# Mutating a nanobody against a RelE/ParE family toxin

A tyrosine sits among valines and charged side chains on a helical face of the target, a type II toxin-antitoxin system RelE/ParE family toxin from a Gammaproteobacteria bacterium. The binder was a 113-residue nanobody. All structures were modeled, so every effect on binding is a prediction and not a measurement.

Target sequence: MSVEWEPSATAELVEHVVDYAERYDPVVAYRIYDDVRERAEILDDQPRLGRPGRVRGTREFVVTGTPFILVYQVESSTVRMLRVLHGHQQWPSD

Starting binder: DVQLVESGGGLVQPGGSLRLSCAASESIATIPLMAWYRQGPGEQRELVAVISSGGRPTYADSVKGRFTISRDNAKNMVYLLMSNLRPEDTAVYYCNRNRNSPWGQGTQVTVSS

The two are predicted to dock like this:
Amino acid sequence: MSVEWEPSATAELVEHVVDYAERYDPVVAYRIYDDVRERAEILDDQPRLGRPGRVRGTREFVVTGTPFILVYQVESSTVRMLRVLHGHQQWPSD
Amino acid sequence: DVQLVESGGGLVQPGGSLRLSCAASESIATIPLMAWYRQGPGEQRELVAVISSGGRPTYADSVKGRFTISRDNAKNMVYLLMSNLRPEDTAVYYCNRNRNSPWGQGTQVTVSS
Repeated sequence: MSVEWEPSATAELVEHVVDYAERYDPVVAYRIYDDVRERAEILDDQPRLGRPGRVRGTREFVVTGTPFILVYQVESSTVRMLRVLHGHQQWPSD
Repeated sequence: DVQLVESGGGLVQPGGSLRLSCAASESIATIPLMAWYRQGPGEQRELVAVISSGGRPTYADSVKGRFTISRDNAKNMVYLLMSNLRPEDTAVYYCNRNRNSPWGQGTQVTVSS
């Protein structure tokens, strides 16, 4: 399988990382960016690692050691990253 | 994969300035983050500055107020303007898009009287 990122998911990751860098520590923020992208690649081989998501047809993978959750979909040949949520962000909106 | 070539390093006295350049082999306009790192003698590589595709910069505390990162997407260039340089800024400086991408040769900056 391959891992593909929707443009909106990439934008969310960048925005969260930049916001984290401004609030806390840019060194940690950049490490988190790398860790999230690396951990997403594991889903290529193990697409069921995330739990079934709250939105039908999605799965959610908590990136250990970061405040971020990947929302993704498993297609026949593709793991597609749909959203990047941080731990204080509600999903779905409730 | 994008090839990155660093340049602009040199020997400079304390309090001096240098502008480092990072030339990319292809468009950087959609690359989410571009960054400068440095590695001093016997030290691990550390993040210095990062700039988003929208031009929003962020700095390590050790360089904040002295260094300015910028990117010119039209020219496929990333820059690091270093001012008020100190001996502890002595390092090989690298640009990269993320730590999993190939590293270039870097450019040596030496701050010494």

Numbering runs sequentially along each chain, without an antibody scheme. Each candidate was made from the best design so far, called the reference. The first reference was the starting binder, which had no reliable pose on the target.

1. The variant with valine 50 to aspartate, in CDR2, showed poorer predicted binding. Neither design docked convincingly, so contacts could not explain the cost of exchanging a hydrophobic side chain for a charged one. Val50 was kept.

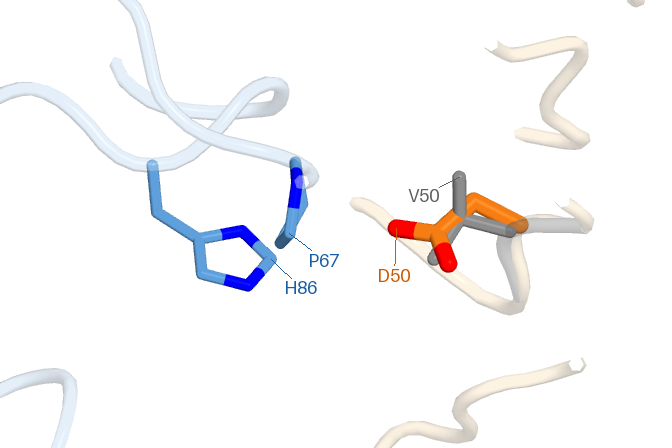
Valine 50 to aspartate near target Pro67 and His86, with the old binder laid onto the new pose (old side chain gray, new orange, target residues blue). Throughout, dashed lines are the polar contacts of just the one model drawn; only those that persist from model to model count as bonds in the text.

2. With threonine 58 to phenylalanine in place in CDR2, the binder was predicted to far outperform the reference. A defined pose emerged, with Phe58 lying against target Val17, Val18, Ala21, Pro26 and Tyr30. The ring probably covered this largely nonpolar patch as the small, polar threonine could not. This candidate became the reference.

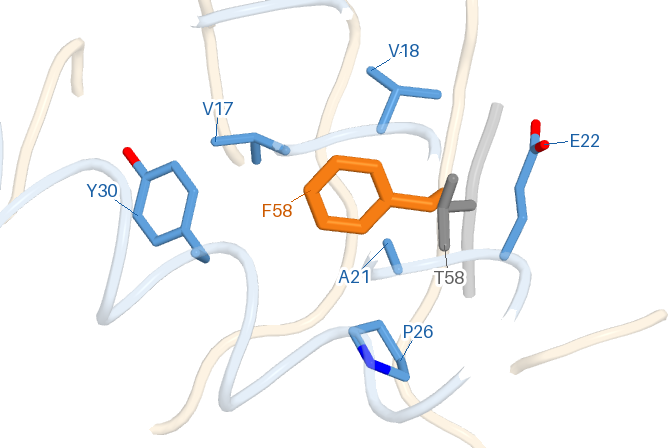
Threonine 58 to phenylalanine, with target Val17, Val18, Ala21, Glu22, Pro26 and Tyr30.

3. In the variant combining tyrosine 59 to arginine, arginine 97 to serine and asparagine 100 to leucine, the modeled interaction was greatly weakened. Binder Tyr59 had grazed target Pro26, and Asn100 had grazed Glu38. Arg97, in CDR3, had made a backbone hydrogen bond to target Tyr30 while lying near the like-charged Arg37. No dependable pose remained, and no single mutation could be blamed.

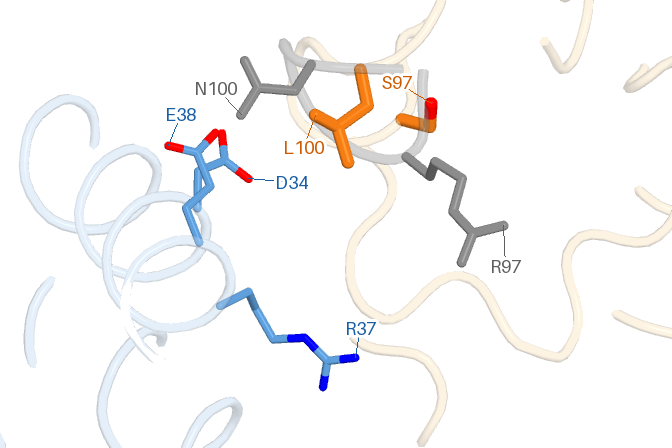
Arginine 97 to serine and asparagine 100 to leucine, with target Asp34, Arg37 and Glu38.

4. For phenylalanine 58 to tyrosine, tyrosine 59 to isoleucine and asparagine 96 to glutamate, predicted binding fell far below the reference. Binder Tyr59 and Asn96 had only brushed target Pro26 and Tyr30, whereas Phe58 had covered the nonpolar patch. An added hydroxyl might have suited that patch poorly, but the variant had no clear pose and the mutations were not separated.

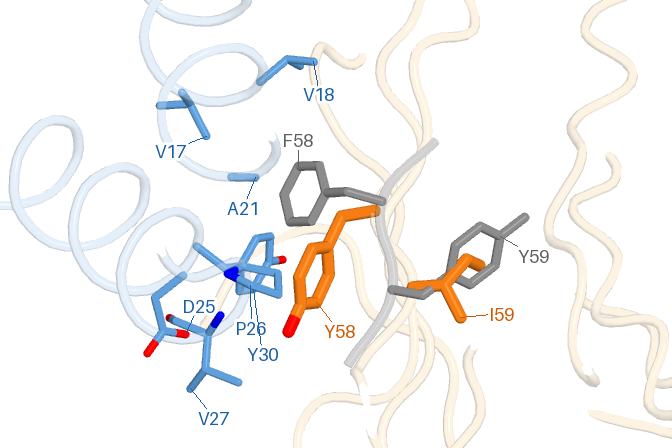
Phenylalanine 58 to tyrosine and tyrosine 59 to isoleucine, laid onto the earlier pose near target Val17, Val18, Ala21, Pro26 and Tyr30.

5. Taken alone, serine 101 to alanine was predicted to bind about as tightly as the reference. Neither side chain at this CDR3 position touched the target consistently, which probably made the hydroxyl dispensable. The reference was unchanged.

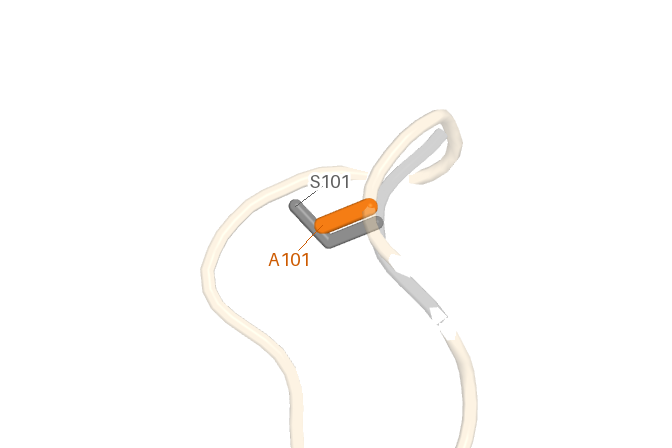
Serine 101 to alanine, with no target residue close enough to draw.

6. The asparagine 96 to serine variant behaved as a compromised binder in the model. Both CDR3 side chains merely brushed target Tyr30. Elsewhere, binder Leu47 gained packing on target Val27 and Asn100 gained a hydrogen bond to Glu38, but framework Tyr37 lost its hydrogen bond to target Tyr30. That loss may have outweighed the gains, and Asn96 stayed.

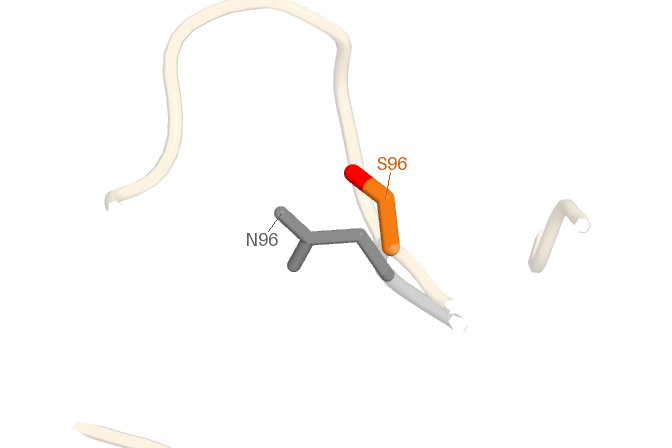
Asparagine 96 to serine, with no target residue within drawing range.

7. The variant with alanine 35 to tryptophan, arginine 56 to isoleucine and arginine 97 to leucine showed much poorer predicted binding. It adopted a different pose. In CDR1, Ala35 had rested on target Tyr30, whereas Trp35 lay against Ala11, Val14 and Glu15. In CDR2, Arg56 had packed on target Val18 and formed salt bridges with Asp19 and Glu22, whereas Ile56 simply packed on Glu22. Leu97 made no lasting contact. Added bulk and lost charge pairing were both plausible causes.

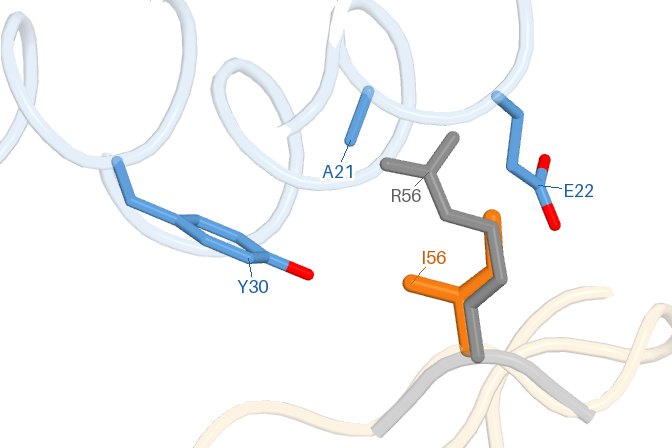
Arginine 56 to isoleucine, with the old binder laid onto the new pose near target Ala21, Glu22 and Tyr30.

8. With leucine 33 to tryptophan, tyrosine 59 to valine and arginine 99 to glutamate in place, the binder was predicted to underperform the reference badly. Leu33, in CDR1, had packed against target Tyr30 and Tyr33, while binder Tyr59 had made only slight contact. Arg99, in CDR3, had packed and formed a salt bridge with target Asp34, despite the nearby Arg31. Crowding by tryptophan or repulsion of glutamate could each have explained why no reliable pose was found.

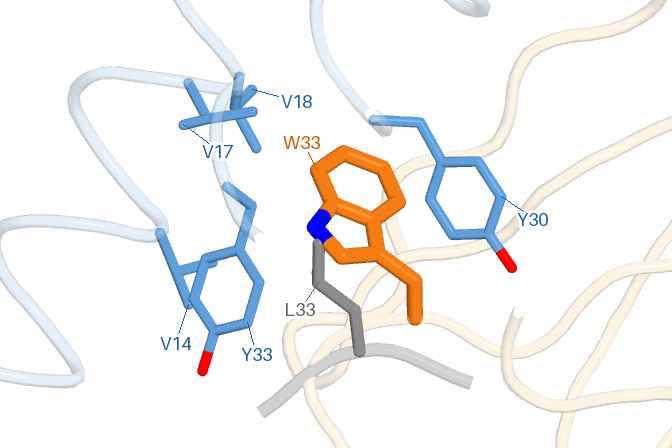
Leucine 33 to tryptophan, with target Val14, Val17, Val18, Tyr30 and Tyr33.

9. In the arginine 99 to lysine variant, the modeled interaction was greatly weakened. Lys99 still packed on target Asp34, but formed its salt bridges with Asp35 and Glu38 instead. Positive charge alone was apparently insufficient. Arginine's flat guanidinium group, which offers more hydrogen bond donors, may have been needed to engage Asp34. Arg99 was retained.

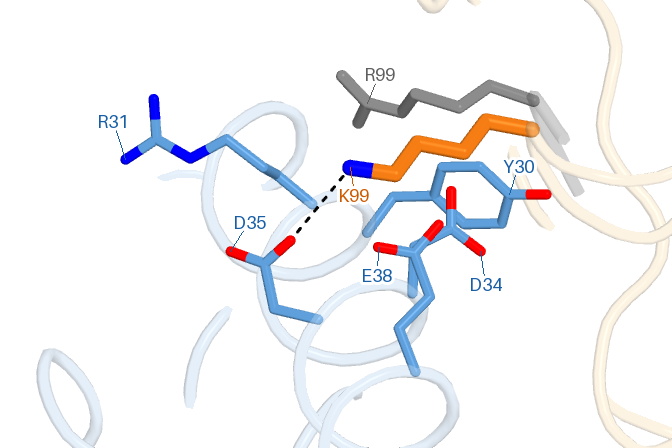
Arginine 99 to lysine, with target Tyr30, Arg31, Asp34, Asp35 and Glu38.

10. For proline 32 to histidine, arginine 56 to lysine and arginine 99 to histidine, the prediction was much weaker binding. Pro32, in CDR1, had sat against target Thr10 and Tyr33, and both arginines had paired with target carboxylates. The variant could not be placed with confidence. Histidine, shorter and mostly neutral, was probably a poor substitute for Arg99, though its share of the loss was unknown.

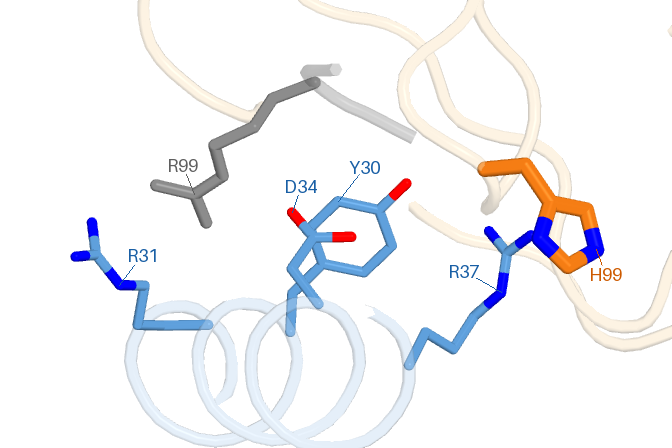
Arginine 99 to histidine, laid onto the earlier pose near target Tyr30, Arg31, Asp34 and Arg37.

11. Taken alone, serine 52 to tryptophan was expected to bind far less tightly than the reference. Ser52, in CDR2, had lightly touched target Val14, and the variant had no settled pose. There may have been too little room beside the helix for an indole ring.

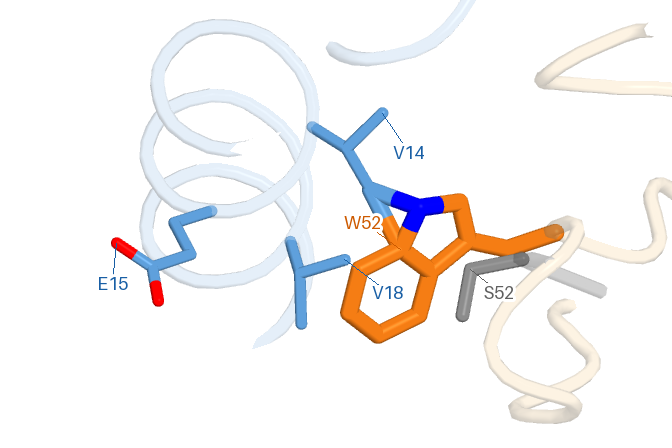
Serine 52 to tryptophan, with target Val14, Glu15 and Val18.

12. The variant with alanine 35 to serine, arginine 97 to lysine and asparagine 98 to lysine behaved as a severely compromised binder in the model. All three original residues had contacted target Tyr30, and Asn98 had also grazed Asp34. Disturbing several neighbors of one ring at once may have been why the pose became uncertain.

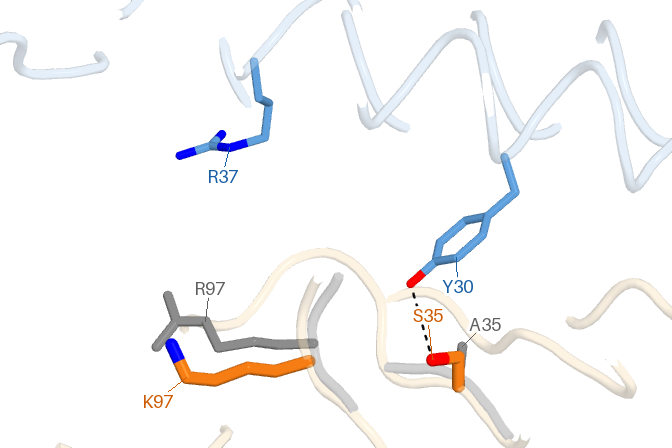
Alanine 35 to serine and arginine 97 to lysine, with target Tyr30 and Arg37.

13. The asparagine 98 to alanine variant showed much poorer predicted binding. It lacked a credible pose, although Asn98 had only skimmed target Tyr30 and Asp34. Such light contacts did not explain the loss, but a polar side chain here may have helped to shape CDR3.

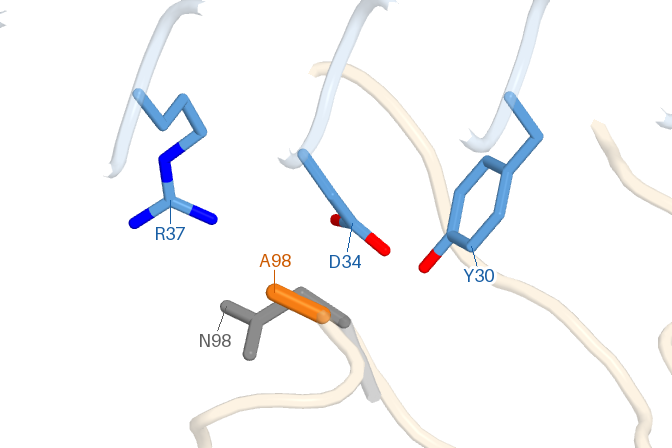
Asparagine 98 to alanine, with target Tyr30, Asp34 and Arg37.

14. With proline 32 to leucine, serine 52 to asparagine and asparagine 100 to aspartate in place, the binder was predicted to fall far short of the reference. No clear pose survived. Replacing Pro32 may have loosened CDR1 against target Thr10 and Tyr33, Asn52 may have crowded Val14, or Asp100 may have been repelled by Glu38.

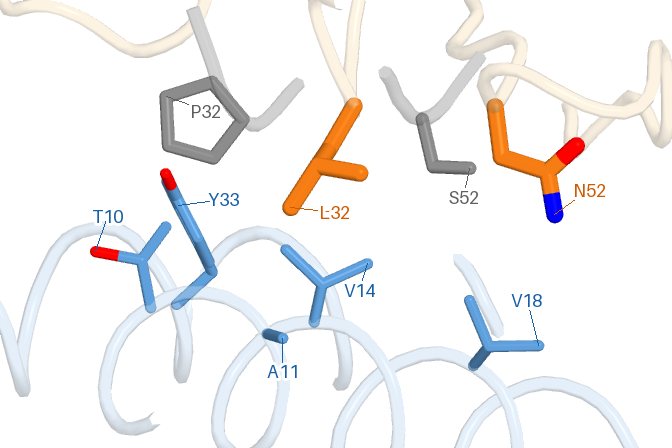
Proline 32 to leucine and serine 52 to asparagine, with target Thr10, Ala11, Val14, Val18 and Tyr33.

15. In the variant combining glycine 54 to aspartate, asparagine 98 to serine and serine 101 to alanine, the modeled interaction was strengthened. Asp54, in CDR2, grazed target Val14, where glycine had made no steady contact. Ser98 remained polar and kept the light contacts with target Tyr30 and Asp34, while Ala101 stayed clear of the target. Binder Arg56 exchanged its salt bridges with target Asp19 and Glu22 for one with Glu15. The alanine had been neutral alone, which pointed to the other two mutations without distinguishing them. All three were carried into the new reference.

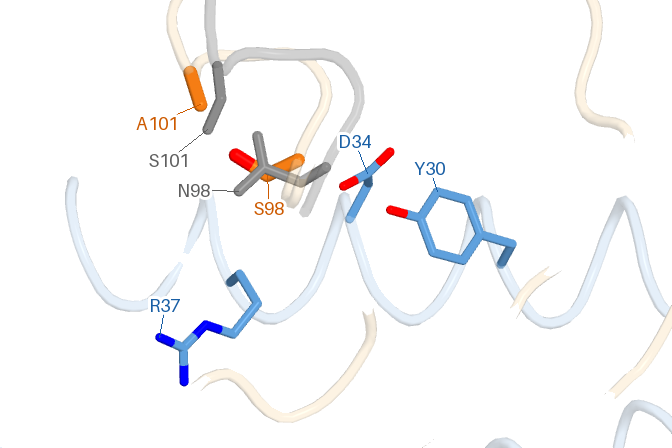
Asparagine 98 to serine and serine 101 to alanine, with target Tyr30, Asp34 and Arg37.

16. For serine 52 to proline, phenylalanine 58 to glycine and arginine 99 to asparagine, predicted binding dropped far below the reference. Pro52 packed on target Thr10 and Val14, more than serine had done. However, Gly58 only brushed Val14 and Val18, giving up the ring's contacts with Val17, Ala21, Pro26 and Tyr30. Asn99 barely reached target Asp34, whereas Arg99 had made a backbone hydrogen bond to it and salt bridges with Asp34, Asp35 and Glu38. The pose shifted, and binder Arg56 lost its bridge to Glu15. The new packing probably could not offset these losses.

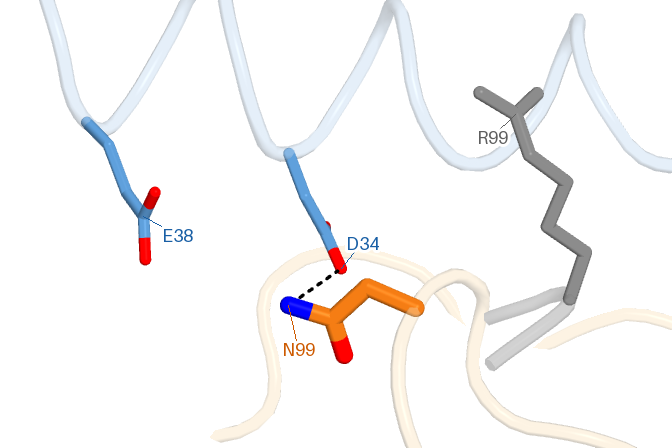
Arginine 99 to asparagine, with the old binder laid onto the new pose near target Asp34 and Glu38.

Candidate 15 was the best overall, carrying Asp54, Phe58, Ser98 and Ala101. It was predicted to bind far better than the starting design, with moderate confidence in the modeled interface.

Final binder: DVQLVESGGGLVQPGGSLRLSCAASESIATIPLMAWYRQGPGEQRELVAVISSDGRPFYADSVKGRFTISRDNAKNMVYLLMSNLRPEDTAVYYCNRSRNAPWGQGTQVTVSS

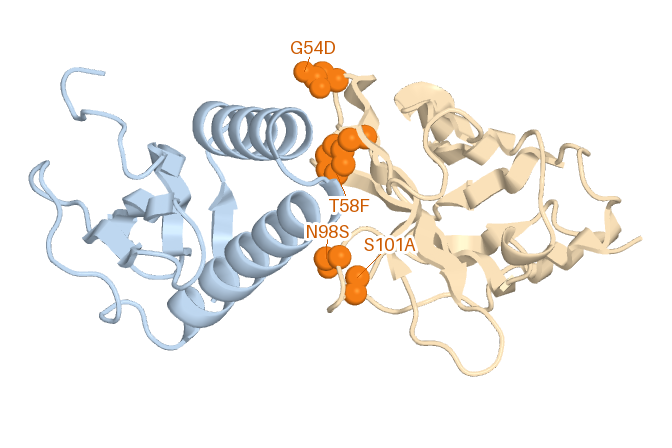
The final complex, with the target pale blue, the binder pale orange and side chains that differ from the start as orange spheres.

The predictions favored a binder that enclosed target Tyr30 with nonpolar side chains, here Leu33, Ala35, Leu47, Val50 and Phe58, and offered it a hydrogen bond from Tyr37. Phenylalanine at binder position 58, covering target Val17, Ala21 and Pro26, gave the clearest single gain. Arginines met the acidic flanks, with Arg99 at target Asp34, Asp35 and Glu38, and Arg56 at Glu15. Binder Pro32 added packing against target Thr10 and Tyr33, and small polar residues suited positions 52 and 98.

The predictions disfavored aspartate at binder position 50, tryptophan at 52, serine at 96, alanine at 98 and even lysine at 99. Added bulk in CDR1 and replacement of Phe58 or Arg97 also fared poorly, but were tested only alongside other mutations.